Side-chain substitutions in a minibinder against a Peptoniphilus RsmD-family RNA methyltransferase

A site built largely from loops, with hydrophobic, polar and positively charged groups side by side, poses a chemical problem: a binder must cover the greasy surfaces without stranding the polar groups between them. The target here, an RsmD-family RNA methyltransferase from Peptoniphilus, presents such a site.

Target sequence: MRIIGGDCRGIKLSAPLGLNTRPTLDRIRESLFNILGQYFNGGTVLDLFAGSGCNGLEFLSRGVDFSYFVDNSSQSYNVITSNIEKCRLKDKSKVLKMDYKKALESFLSETFSYIYMDPPFMKRDYYIDSINLIKENRLLKKDGLLIIEHKTDDTFELPEGFSEIKNKKYGNTSLSIWSFVNESNICG

Starting design, a helical minibinder of 92 residues: QSLKEILEEIEELLEEFDEQQEKFAEKLQAKGKTTDLEDMDLEDLEEYLEILEKYAKKIEEKGGGVNEDVEEILKEFEDLIKEVKEEIKELQ

Predicted structure:
Amino acid sequence: MRIIGGDCRGIKLSAPLGLNTRPTLDRIRESLFNILGQYFNGGTVLDLFAGSGCNGLEFLSRGVDFSYFVDNSSQSYNVITSNIEKCRLKDKSKVLKMDYKKALESFLSETFSYIYMDPPFMKRDYYIDSINLIKENRLLKKDGLLIIEHKTDDTFELPEGFSEIKNKKYGNTSLSIWSFVNESNICG
Amino acid sequence: QSLKEILEEIEELLEEFDEQQEKFAEKLQAKGKTTDLEDMDLEDLEEYLEILEKYAKKIEEKGGGVNEDVEEILKEFEDLIKEVKEEIKELQ
């Protein structure tokens, strides 16, 4: 697999071993950025369940300022670190080898312009818990996007304050793209 | 044996498989190799194939045919095993 567009276009990326840790297909990433735009004027991205880090790196290649990469696997940590070095993006990257819940609880509110999440397909509780923590901790900026890679047949309840922008099928894989548009200002 | 019990045992097998892959990847890293199949030598590919075939067989025996989710997992194993075998063939 490789970076599809932006300043790092064409750089080949390594992937972790495994069935359910296969990176997003090049065609799916290309389609995502046709929806979101080809270039970005800054912002911060979270690549949650990062695997190879290909999604966070694609955002960086296309003009995002900074990316966090979260995965609890030593293999993923090493692969992500190596791919960041190949792209020469170390100064724009933070790799966190930790449990996803701990990572989501550690971020300041309104840090992220984009959150990309690709939990293992069989781990439905990872999807639900991540969505709830992202909402509860208000991790997205206003008009920020949550991008969820999931099985086409899986559905998830849209949280209060979020709006569905797109649901796009690529066979057995789908992307759901949700915008954070209105949050109750219940400050604690 | 109930469907719930079968699926729980398959999840345990998948966790064991993930641990074996992690250990195998650490061995590759210790040799200065990437996890790309094309960077593996014949011995590495044969070791990885053994891991894949072991767990594909265990999952098939536990719950082959039980539901679509298990069949999808078994197909993913089959596809990856095929890919590894093709890499072995190219080195011979």

All structures and effects on binding described here are computational predictions, not measurements. Each round modifies the current lead, initially the starting design, which has no reliably modelled position on the target.

In round 1, the predicted effect of Glu22Gln/Ala25Asp/Gln29Lys on binding is neutral. These helix 1 substitutions redistribute charge but leave the binder's placement uncertain, and the starting design is retained.

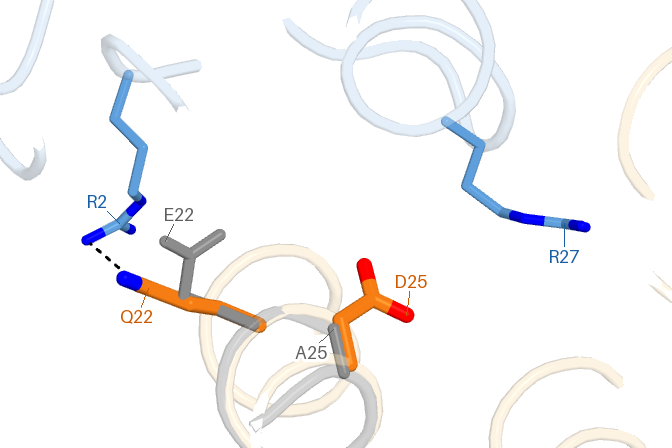
Glu22Gln and Ala25Asp near target Arg2 and Arg27, with the old binder laid onto the new pose, old side chains gray, new ones orange and target residues blue. Each close-up shows one of several predicted models, with close polar atoms joined by dashes; the discussion ignores those that don't recur across predictions.

In round 2, swapping in Glu11Met/Glu72Thr is expected to give a stronger binder. A defined complex emerges, with Met11 in helix 1 against target Met122 and Thr72 in helix 3 against target Phe121. Removing carboxylates beside this hydrophobic pair plausibly makes it easier to cover, although neither substitution can be credited alone. Both are carried forward.

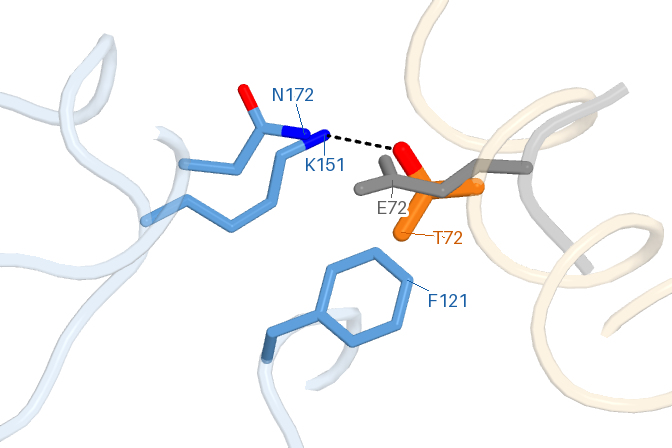
Glu72Thr with target Phe121, Lys151 and Asn172.

Introduced in round 3, Gln29Phe is a predicted improvement. This helix 1 position trades a hydrogen bond to target Asn78 for packing against target Gln75 and Asn78. Binder Glu22 also settles against target Gln75, while binder Leu80 loosens from target Gly18. The broad ring probably covers these amide side chains to greater benefit than an exposed hydrogen bond provides. Phe29 joins the current lead.

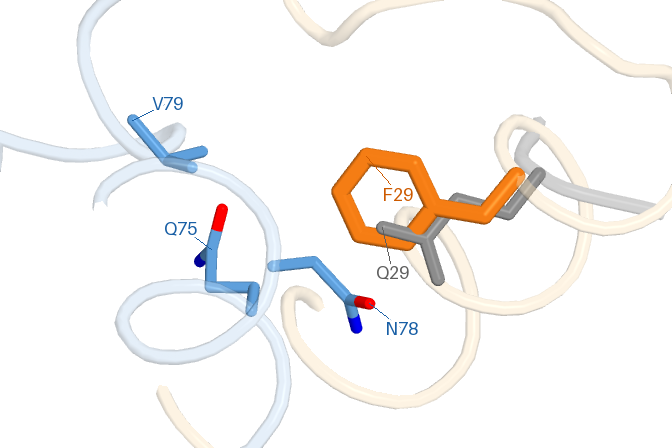
Gln29Phe with target Gln75, Asn78 and Val79.

In round 4, the helix 3 pair Asp69Glu/Leu80Ile weakens modelled binding and is dropped. Glu69 preserves the salt bridge to target Lys151 but shifts from target Phe121 to Met122, and binder Ile73 also loses Phe121. Either residue at position 80 only grazes target Gly18 and Leu19, so the longer acid is the likelier cause, though it is not tested alone.

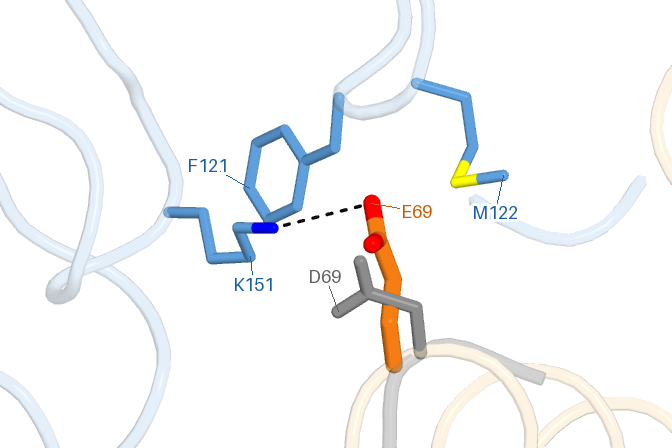
Asp69Glu with target Phe121, Met122 and Lys151.

In round 5, the computed effect of Asp69Ile on binding, judged against the current lead, is a reduction. Isoleucine cannot pair with target Lys151 and finds no lasting partner, and binder Ile73 again loses target Phe121. Aspartate stays, apparently offering both suitable charge and suitable length.

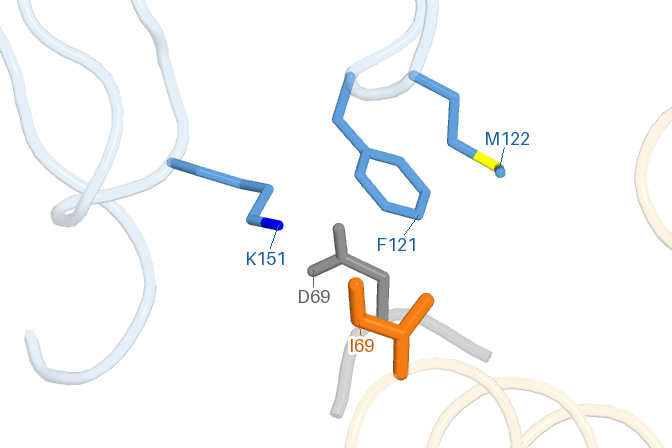
Asp69Ile with target Phe121, Met122 and Lys151.

In round 6, swapping in Leu28Pro/Leu80Phe is predicted to give a far weaker binder. Beforehand, Leu28 only brushes target Leu17, and Leu80 target Gly18 and Leu19; afterwards, the binder cannot be reliably placed. Proline may disrupt helix 1, and phenylalanine may crowd the target loop, but their effects cannot be separated. Neither is kept.

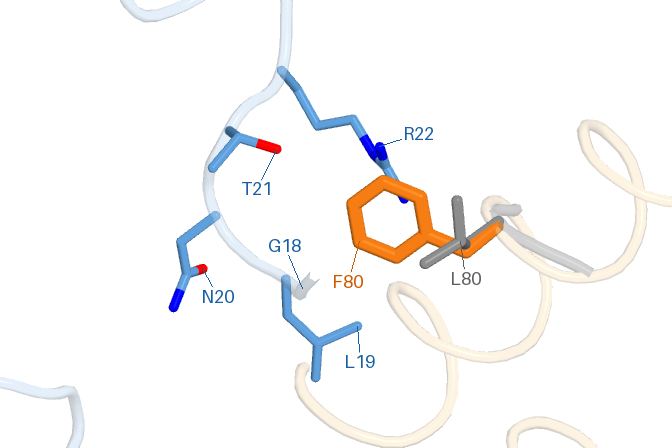
Leu80Phe, laid onto the earlier design's pose, with target Gly18 through Arg22.

Introduced in round 7, Phe24Leu/Phe29Ala/Asp69Glu is a setback for predicted binding and is discarded. Leu24 in helix 1 meets target Leu17 as phenylalanine does. Ala29, however, no longer reaches target Gln75 and Asn78, and Glu69 touches target Lys151 without the salt bridge or the Phe121 contact. Either loss could contribute.

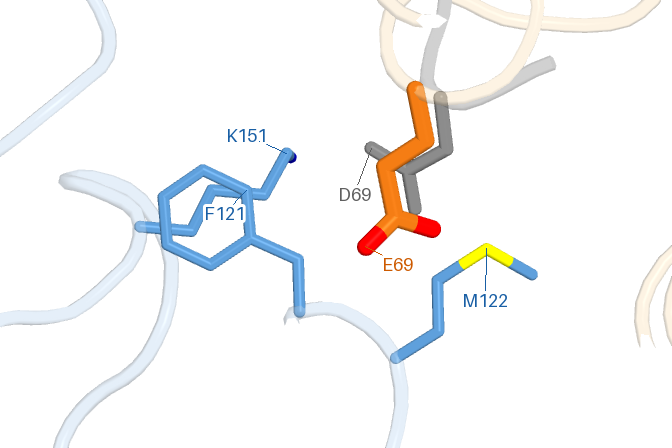
Asp69Glu with target Phe121, Met122 and Lys151.

In round 8, the pair Phe29Gln/Asp36Leu greatly weakens modelled binding and is rejected. No dependable complex remains. Besides removing the ring at position 29, the pair replaces a loop aspartate that rests against and hydrogen bonds to target Ser14. The round 2 design has a defined pose and differs from this variant only at position 36, which implicates the leucine, a side chain unable to hydrogen bond.

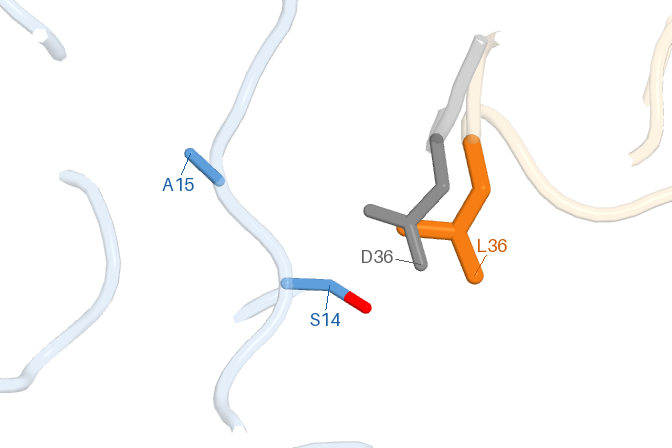
Asp36Leu, laid onto the earlier design's pose, with target Ser14 and Ala15.

In round 9, the predicted effect of Phe29Ala on binding is a large reduction. The ring's contacts vanish, along with those of binder Glu22 against target Gln75, binder Asp36 against target Ser14, and binder Glu38 in a salt bridge to target Lys12. Phe29, which is retained, therefore seems to steady a wider region. The contacts do not explain why the same substitution costs less in the round 7 combination.

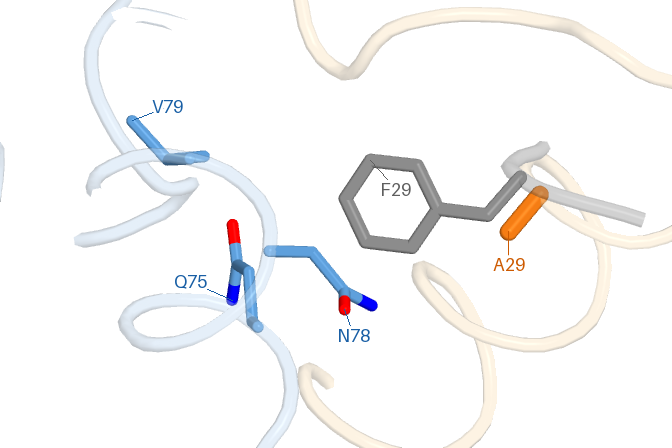
Phe29Ala with target Gln75, Asn78 and Val79.

In round 10, swapping Gln21Gly/Glu22Gln into helix 1 is expected to leave a weaker binder. Glycine gives up close packing on target Leu17 and a hydrogen bond to the target Gly18 backbone. Gln22 merely skims target Ser73, Ser74 and Gln75, whereas glutamate hydrogen bonds to the first and to the backbone of the other two. New contacts from binder Phe17 to target Gly18 and binder Met40 to target Leu17 apparently fail to compensate, and the pair is dropped.

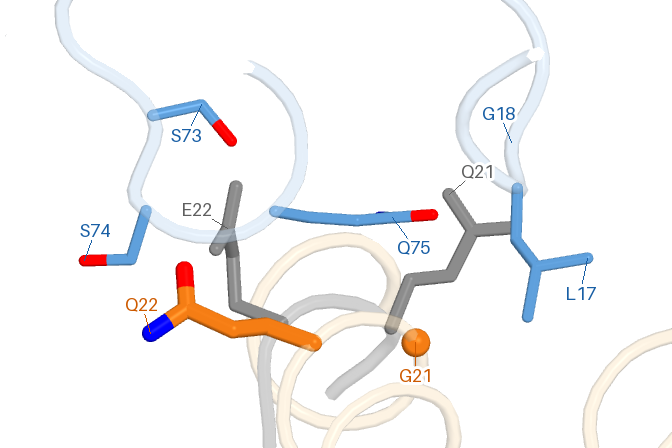
Gln21Gly and Glu22Gln with target Leu17, Gly18, Ser73, Ser74 and Gln75.

Introduced in round 11, Phe29Leu/Leu80Ile/Glu83Met is a computed setback. Leu29 reaches target Asn78 but not Gln75, Ile80 remains peripheral, and Met83 in helix 3 forfeits a salt bridge to target Arg22. Reduced coverage and the lost charge pair may both matter, despite added contacts from binder Gln21 and Met40 to target Leu17. The current lead is unchanged.

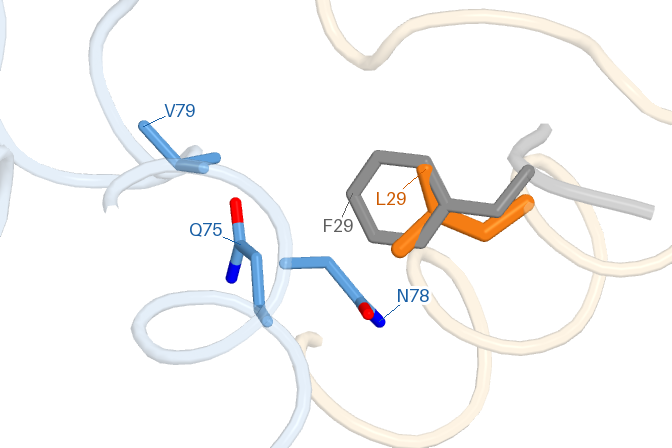
Phe29Leu with target Gln75, Asn78 and Val79.

In round 12, the helix 1 pair Asp18Glu/Phe24Leu strengthens predicted binding and is adopted. The contacts offer no explanation: neither acid at position 18 engages the target consistently, and both residues at position 24 lie against target Leu17. Glutamate's greater preference for helices is one possibility.

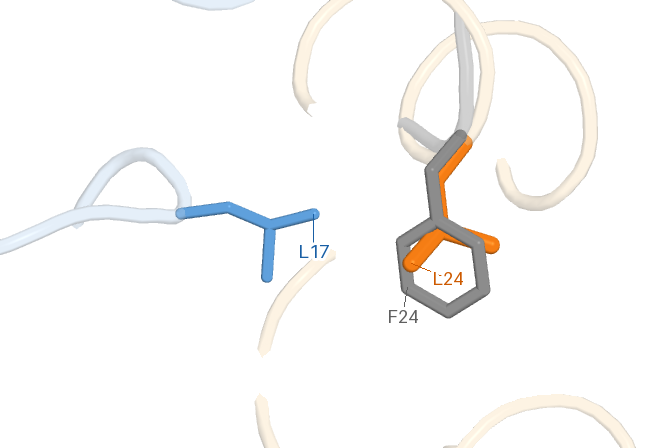
Phe24Leu with target Leu17.

In round 13, the modelled effect of Lys75Glu/Glu76Met on binding is an improvement. In helix 3, position 75 has no stable target contact before or after, while Met76 replaces a carboxylate against target Leu19, plausibly a better match for that nonpolar side chain. Binder Glu22 adds contacts with target Ser74 and binder Thr35 with target Pro16, although binder Leu7 leaves target Met122. Both substitutions are kept.

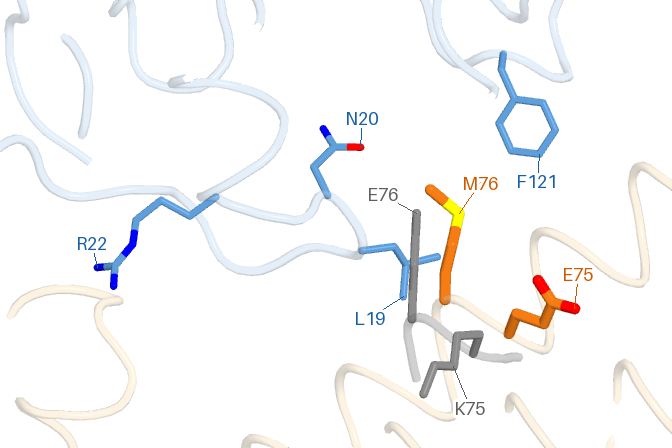
Lys75Glu and Glu76Met with target Leu19, Asn20, Arg22 and Phe121.

In round 14, swapping in Glu22Asn is predicted to give a weaker binder. Glutamate's network across target Ser73, Ser74 and Gln75 shrinks to hydrogen bonding with Gln75 alone. The shorter, neutral amide probably lacks the reach and charge to engage the hydroxyl and backbone donors together, and Glu22 stays.

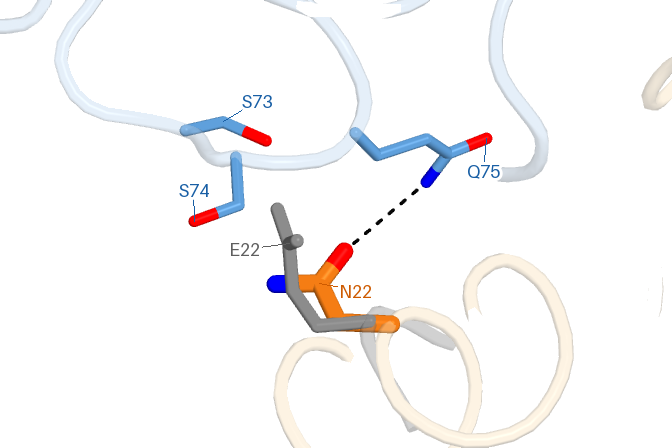
Glu22Asn with target Ser73, Ser74 and Gln75.

Introduced in round 15, Gln21Thr/Glu68His/Glu78Asp improves computed binding, and the variant becomes the current lead. Thr21 keeps contact with target Leu17 but loses the hydrogen bond to target Gly18, against which binder Phe17 now rests. In helix 3, His68 lightly touches target Asn172 and removes a negative charge near target Asp153, while position 78 remains without a steady partner. Binder Glu22 and Thr35 lose their round 13 gains. Relief of repulsion is a plausible reason for the outcome, but no variant isolates it.

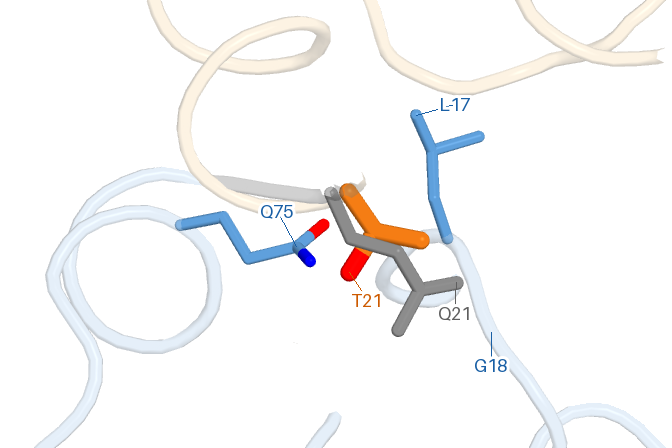
Gln21Thr with target Leu17, Gly18 and Gln75.

In round 16, the helix 1 pair Glu22Thr/Phe29Asn weakens predicted binding and is discarded. Thr22 loses the hydrogen bonds to target Ser73 and Gln75, and Asn29 leaves Gln75 and scarcely reaches target Asn78. Both side chains appear too short, consistent with earlier replacements at these positions.

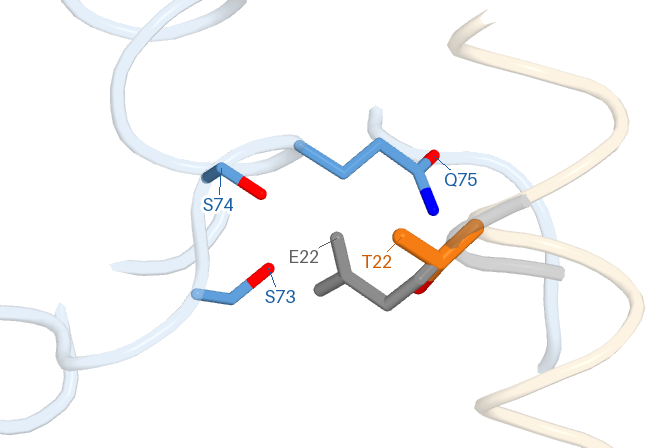
Glu22Thr with target Ser73, Ser74 and Gln75.

In round 17, the expected effect of the loop substitutions Asp36Thr/Glu38Gln on binding is a reduction. Thr36 keeps the hydrogen bond to target Ser14 but not the packing, and Gln38 loses a marginal contact with target Lys12. Removing negative charge near that lysine may contribute. Neither substitution is kept.

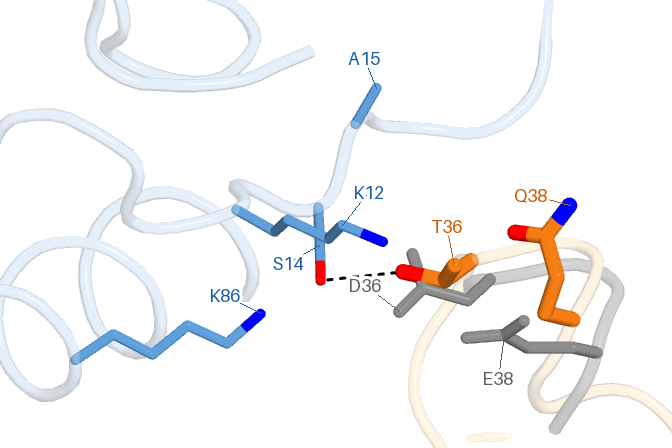
Asp36Thr and Glu38Gln with target Lys12, Ser14, Ala15 and Lys86.

The best design overall is that of round 15, which has a confidently modelled interface and is predicted to bind far better than the starting design. It carries Glu11Met/Asp18Glu/Gln21Thr/Phe24Leu/Gln29Phe/Glu68His/Glu72Thr/Lys75Glu/Glu76Met/Glu78Asp.

Final sequence: QSLKEILEEIMELLEEFEEQTEKLAEKLFAKGKTTDLEDMDLEDLEEYLEILEKYAKKIEEKGGGVNHDVETILEMFDDLIKEVKEEIKELQ

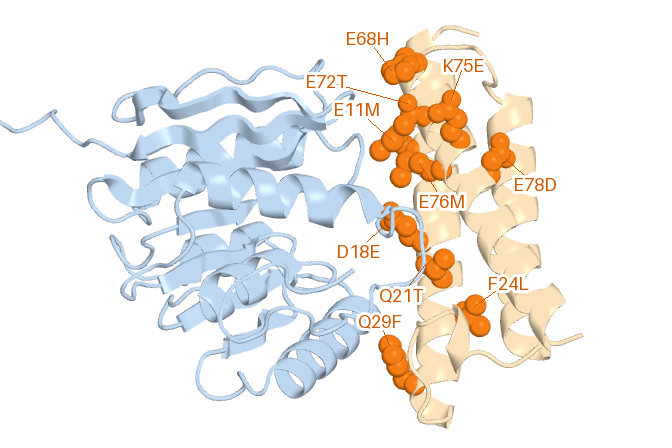
The final complex, with the target pale blue, the binder pale orange and side chains that differ from the start as orange spheres.

The predictions favor a binder that covers two hydrophobic regions with uncharged, largely nonpolar side chains. Binder Met11 and Ile73 cover the target's Phe121 and Met122 patch, while binder Phe17, Thr21, Leu24, Thr35, Tyr48, Met76, Phe77 and Leu80 surround the target loop from Leu17 to Leu19. At binder position 29, they favor an aromatic ring spanning target Gln75 and Asn78.

They also favor acids of suitable length facing polar partners: binder Glu22 at target Ser73 and the Gln75 backbone, binder Asp36 at target Ser14, and binder Asp69 at target Lys151. Binder Glu15 pairs with target Lys123, although it is never varied. The predictions argue against a smaller residue at position 29, neutral replacements at 22 and 36, and a longer or nonpolar residue at 69. More tentatively, since the evidence comes from combined substitutions, they disfavor proline in helix 1 and carboxylates beside target Leu19 or Asp153.